A loop arginine, met by both a tyrosine and a glutamate of the starting binder, was the most distinctive residue of the site on the target, glucosamine 6-phosphate N-acetyltransferase from Symbiodinium. All structures and outcomes described here were computed, and none was tested experimentally.

Target sequence: MAAATTAEYTVRLASTAEEVAHCQSLRREVFVQEQKIPAEVEDDGQDPDALHIMYTEDSQLIATGRVLITRHESQSAARAVFSRVAVKADYRGKGLGSRIVQELETLAGSKGANHASLTPHHYLERFYSRMGYQRPSDDAIIHLTDECQLITMEKSLDVA

Starting 92-residue minibinder: QASGLSLEERFERARARARFLIRVLMRALEEDDESAEGREERARYYIDVAFFYFIEYLQEQFNVDDPEQRRLFLIAAREFRQLLEEARRAYQ

Backbone model:
């Protein structure tokens, strides 16, 4: 399938506090209301420092994803952590999850990040592997997450 | 907000976050106490949720390619795992 496939969806970066609030509302619908995660757990205080991708259909937000981009001391390039990928129930199974991650990768690279990581449940390992993610080589981190069925996965990004 | 924090400050905030997550999840478990069926399954779900969100939080705060940050990451994660285990035993 080529890039010429006409998607009815528009993707863009949230640029106002109101647009970030829309992303938070969709996350609340998916994580808090549907998945029963306490709101105080879902809101970790990082949203003001993060970048948020919006996927809309006819001005309705249908999917979102979050990236925190940091440049730690002694680093020549930034690192990105992707999180909070949420897709409205009616829009699942249409590849939007992978589309959001790809947009987050492009955004992170444009901001100077050469590395991306995320921590999915183990049953998503094949999904992220197909997108080029791999388990880290650090045994201590792998060992730490085995008992909780979580997998930290990483990918190198092209810096623009 | 988190911008400009020292490594030590980020570590202490992570430890405070860990204790906060434990309190919130234990409260959620207590409020859903009408059925004995599935108590272990509900507790396991909330433990997985807590660990998932905390590890994700640590990924956002620490660069594990830096040896000192990796050390603090692992200390915080191991302390959190111990707190979760203590909470699970107290809940049961």
């Amino acid at each position: 399938m080529a890039a010429a496939t006409t998607a009815e969806y528009t993707v863009r970066l949230a640029s106002t506090a109101e647009e970030v609030a829309h992303c938070q509302s969709l996350r609340r619908e998916v994580f808090v209301q549907e998945q029963k995660i306490p709101a105080e757990v879902e809101d970790d205080g990082q949203d003001p420092d993060a970048l948020h991708i919006m996927y809309t259909e006819d001005s309705q937000l249908i999917a979102t994803g979050r990236v925190l981009i940091t440049r730690h001391e002694s680093q020549s390039a930034a690192r990105a952590v992707f999180s909070r990928v949420a897709v409205k129930a009616d829009y699942r199974g249409k590849g939007l999850g992978s589309r959001i991650v790809q947009e987050l990768e492009t955004l992170a690279g444009s901001k100077g990040a050469n590395h991306a990581s995320l921590t999915p449940h183990h049953y998503l390992e094949r999904f992220y592997s197909r997108m080029g993610y791999q388990r880290p080589s650090d045994d201590a981190i792998i060992h730490l997450t085995d008992e909780c069925q979580l997998i930290t996965m990483e990918k190198s990004l092209d810096v623009a | 907000q988190a911008s400009g924090l020292s490594l030590e400050e980020r570590f202490e905030r992570a430890r405070a976050r860990a204790r906060f997550l434990i309190r919130v999840l234990m409260r959620a478990l207590e409020e859903d106490d009408e059925s004995a069926e599935g108590r272990e399954e509900r507790a396991r779900y909330y433990i997985d949720v807590a660990f998932f969100y905390f590890i994700e939080y640590l990924q956002e705060q620490f660069n594990v390619d830096d040896p000192e940050q990796r050390r603090l990451f692992l200390i915080a994660a191991r302390e959190f795992r111990q707190l979760l285990e203590e909470a699970r035993r107290a809940y049961q």

That arginine was target R84, contacted by Y53 and E56 in the second of the binder's three helices. The same helix reached target I37, V81, L144 and L150, while the first helix lay against target P38, E40 and V41. Each trial mutated the best design so far, the incumbent, and was compared with it.

The predicted effect on binding of F to Y at position 52 was neutral. In the second helix, the phenylalanine had rested against target L150. Tyrosine kept that contact and added target T119, so its hydroxyl appeared to be accommodated without benefit. A backbone hydrogen bond from binder Q1 to target D49 disappeared, as it did in several unrelated variants, suggesting that it was fragile. The starting design remained the incumbent.

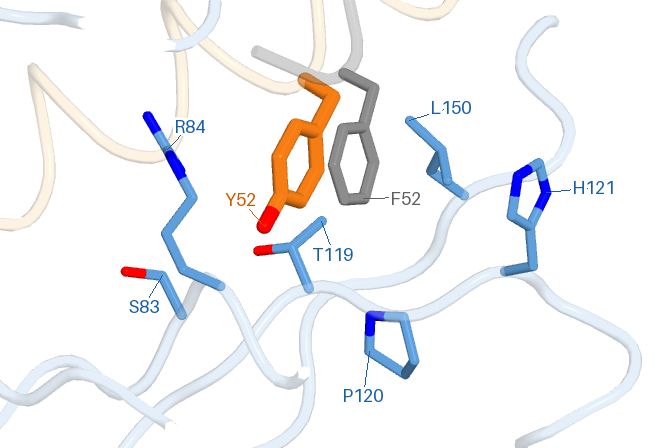
F to Y at position 52 near target T119, H121 and L150, with the old side chain gray, the new one orange and target residues blue. Each close-up shows one of several predicted models, with close polar atoms joined by dashes; the text counts only contacts that most of the models share.

Set against the incumbent, E to A at position 30 produced a tie in predicted binding. Neither side chain at this first-helix position made a stable contact with the target, which probably explained why removing the charge mattered little. The mutation was not kept.

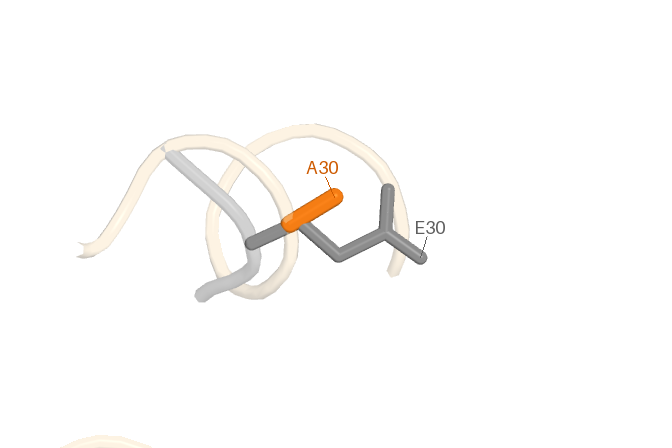
E to A at position 30, with no target residue close enough to be drawn.

With F to I at position 73, modelled affinity held steady. The phenylalanine, in the third helix, had no consistent partner on the target, whereas isoleucine touched target I141. Although the two hydrophobic side chains were chemically well matched, their contact brought no advantage, and the incumbent stood.

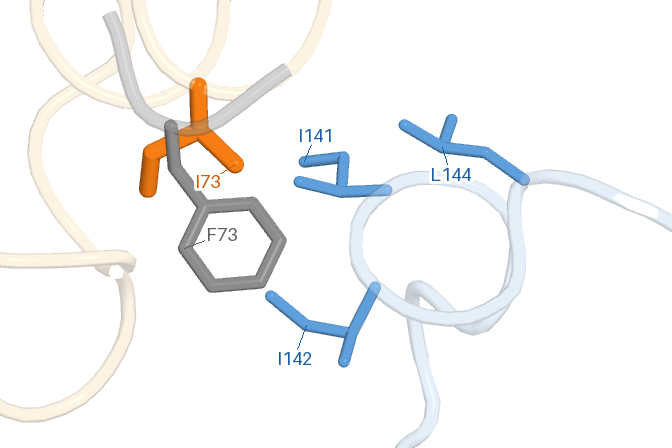
F to I at position 73 near target I141, I142 and L144.

The mutation V to L at position 24 was classified as affinity-reducing in the predictions. From the first helix, valine had packed against target P38 and E40, but leucine retained only E40. The longer side chain probably fitted less well beside the proline ring. New hydrogen bonds from binder Q59 and E60 did not compensate, and valine was retained.

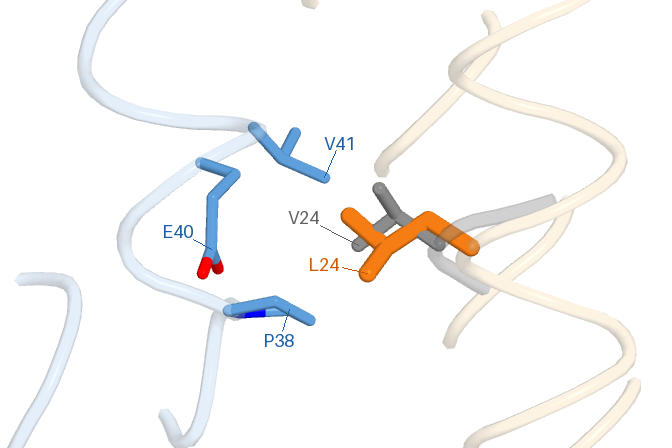
V to L at position 24 near target P38, E40 and V41.

The effect of R to S at position 44 on computed binding was neutral. Neither the long, charged arginine nor the small serine engaged the target steadily from this second-helix position, so there was apparently little to lose. The incumbent was unchanged.

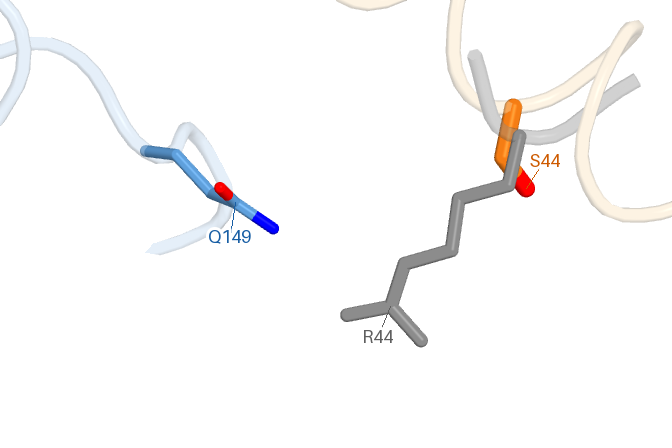
R to S at position 44 near target Q149.

Comparing E to Q at position 60 with the incumbent gave a tie in predicted binding. The second-helix glutamate had formed a salt bridge with target R66, hydrogen-bonded to target S83 and packed against target L68 and V81, but it also lay near the like charge of target D44. Glutamine kept only L68 and formed a hydrogen bond to target T70. Lost attraction and relieved repulsion may have roughly cancelled. Glutamate stayed.

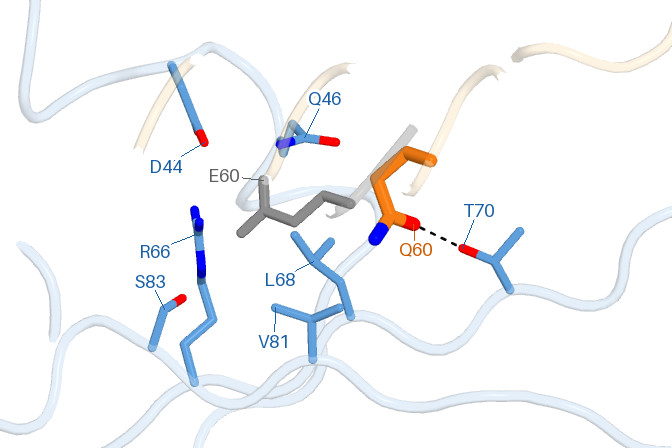
E to Q at position 60 near target D44, R66, L68, T70 and S83.

When the binder carried R to G at position 17, its predicted affinity fell. The arginine had reached from the first helix to hydrogen-bond with the backbone of target V41 and lie against target D44, an acidic setting suited to a positive side chain. Glycine made neither contact and may also have destabilized the helix. The mutation was discarded.

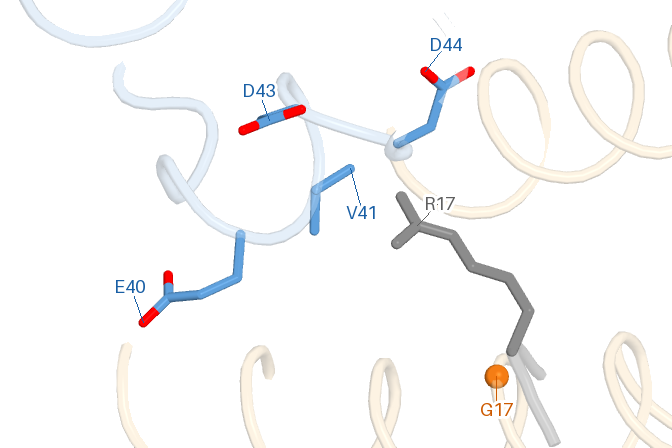
R to G at position 17 near target E40, V41, D43 and D44.

The predictions classed D to H at position 66 as affinity-enhancing. In the loop between the second and third helices, aspartate had made no lasting target contact, while histidine packed against target E73. Replacing a negative charge with a ring able to sit beside a glutamate plausibly accounted for the gain. This variant became the incumbent.

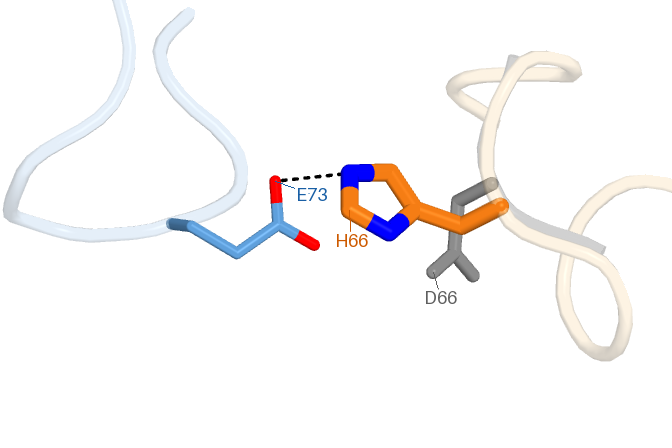
D to H at position 66 near target E73.

The modelled effect of A to V at position 28 on binding was favorable. Alanine in the first helix had only grazed target P38, whereas valine packed against it, and binder Y46 gained contact with target K36. The added methyl groups probably filled a small gap beside the proline. The mutation was carried forward alongside binder H66.

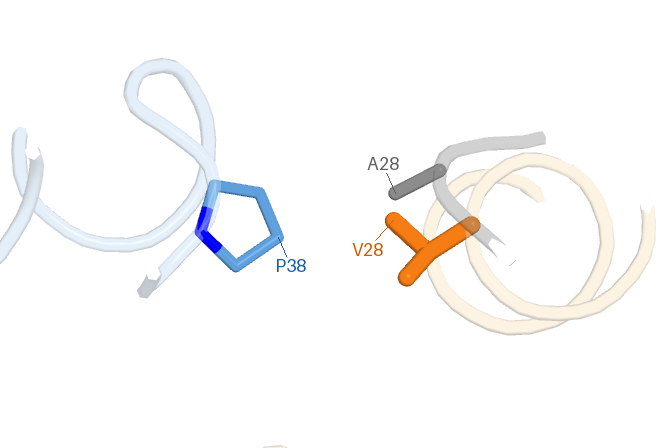
A to V at position 28 near target P38.

For Y to K at position 46 versus the incumbent, the predicted advantage lay with the incumbent by a wide margin. The second-helix tyrosine had hydrogen-bonded to the backbone of target K36 and packed against target K36 and P38. Lysine held none of these contacts. The target loop appeared to need the broad ring and its hydroxyl, which a flexible, positive chain could not replace. Tyrosine was retained.

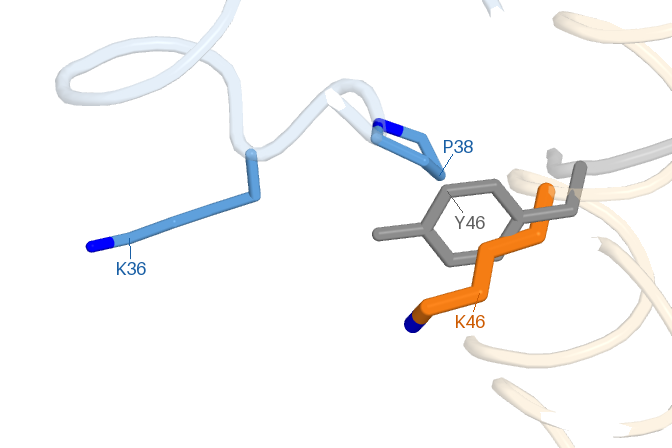
Y to K at position 46 near target K36 and P38.

With Q to H at position 59, predicted affinity stayed about level. Late in the second helix, glutamine had touched target V81 and hydrogen-bonded to target T119 and T152. Histidine only packed against T152. The contacts did not explain why losing the hydrogen bonds cost so little, and the incumbent remained.

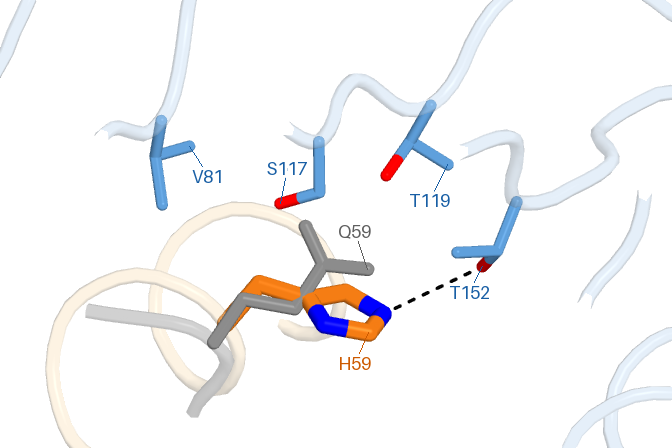
Q to H at position 59 near target V81, S117, T119 and T152.

A variant combining E to G at position 56, Q to H at position 59 and V to E at position 64 was classified as affinity-enhancing in the predictions. Glycine gave up the glutamate's salt bridge with target R84 and its contact with target S83. Histidine kept target V81 and hydrogen-bonded to target S117 in place of T119 and T152. At loop position 64, valine's packing against target I141 gave way to glancing contacts with target R79 and T152.

Elsewhere, binder D48 gained a hydrogen bond to target H121 and binder F51 reached target L150, suggesting that the second helix had settled differently. No single mutation could be credited, and the histidine alone had been neutral. All three entered the new incumbent.

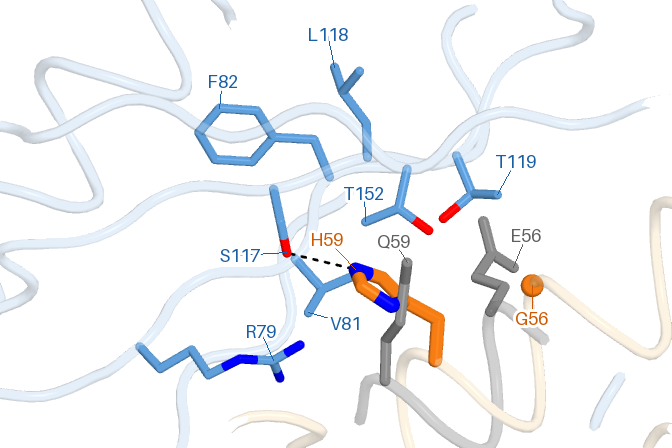
E to G at position 56 and Q to H at position 59 near target R79, V81, S117, T119 and T152.

The joint effect of R to I at position 27, F to V at position 51 and Q to D at position 61 on predicted binding was strongly detrimental. In the incumbent, first-helix R27 had formed a salt bridge with target E40. In the binder's second helix, F51 had packed against target I142, L144 and L150, and Q61 had hydrogen-bonded to target Q46. The variant could not be placed reliably on the target, so its contacts were unknown. A lost charge pair, reduced hydrophobic bulk or an added acid could each have contributed. None of the mutations was kept.

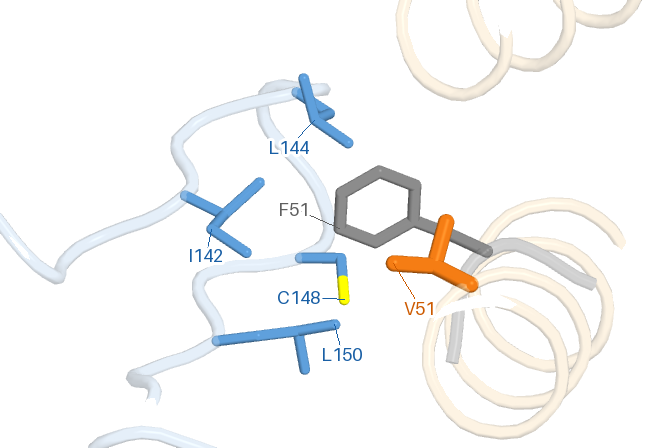
F to V at position 51, with the variant laid onto the earlier design's pose, near target I142, L144, C148 and L150.

Weighing F to W at position 52 against the incumbent gave the advantage in predicted binding to the incumbent. Phenylalanine had by then come to rest against target H121. Tryptophan instead touched target L150 and hydrogen-bonded to the backbone of target T119, while binder D48 lost its contacts with target H121 and C148. Since tyrosine had been tolerated in the starting design, the larger double ring may have been what disturbed this region. Phenylalanine stayed.

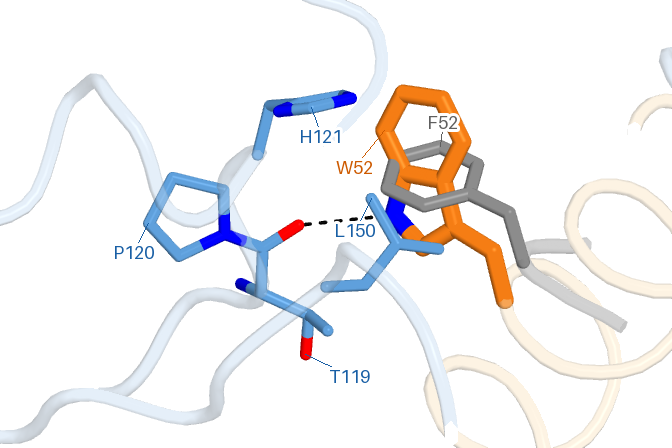
F to W at position 52 near target T119, P120, H121 and L150.

When the binder carried D to E at position 48, its computed affinity held steady. The second-helix aspartate had hydrogen-bonded to target H121 and packed against target H121 and C148. The longer glutamate kept only C148, while binder F52 regained target L150. The tie suggested that the H121 bond was dispensable and did not alone explain the tryptophan result. The mutation was not adopted.

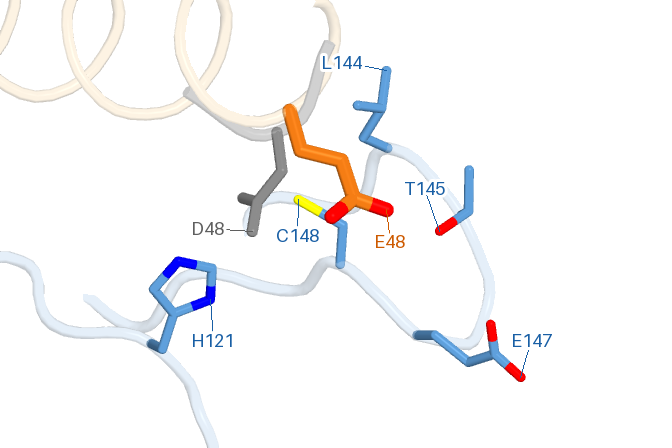
D to E at position 48 near target H121, L144 and C148.

The best design overall was predicted to bind far better than the start, with a confidently modelled interface. It carried A to V at position 28, E to G at position 56, Q to H at position 59, V to E at position 64 and D to H at position 66.

Final sequence: QASGLSLEERFERARARARFLIRVLMRVLEEDDESAEGREERARYYIDVAFFYFIGYLHEQFNEDHPEQRRLFLIAAREFRQLLEEARRAYQ

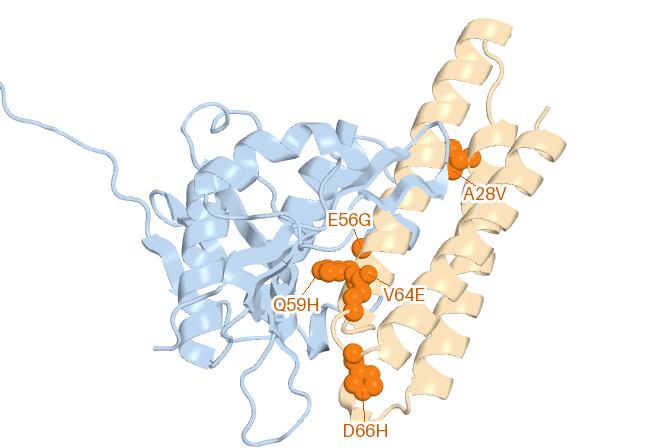
The final complex, with the target pale blue, the binder pale orange and the side chains that differ from the start as orange spheres.

The predictions favored a close fit around the target segment from K36 to D44. This meant compact valines at binder positions 24 and 28 against target P38, tyrosine at binder position 46 bonded to the backbone of target K36, and arginine at binder position 17 beside target V41 and D44. In the binder loop, they preferred histidine to aspartate at position 66, which finally lay against target H72.

Binder Y53 against target I37, V41 and R84, binder F51 against target I142, L144 and L150, and the salt bridge from binder R27 to target E40 also formed part of the modelled interface, though none was tested alone. Binder position 52 accepted a single aromatic ring, and positions 30, 44, 48, 59, 60 and 73 tolerated the substitutions tried. The salt bridge to target R84 was not required when binder G56, H59 and E64 came together. The changes to avoid, according to the predictions, were extra bulk at binder positions 24 and 52, loss of the arginine at 17 or the tyrosine at 46, and the combined replacement of binder R27, F51 and Q61.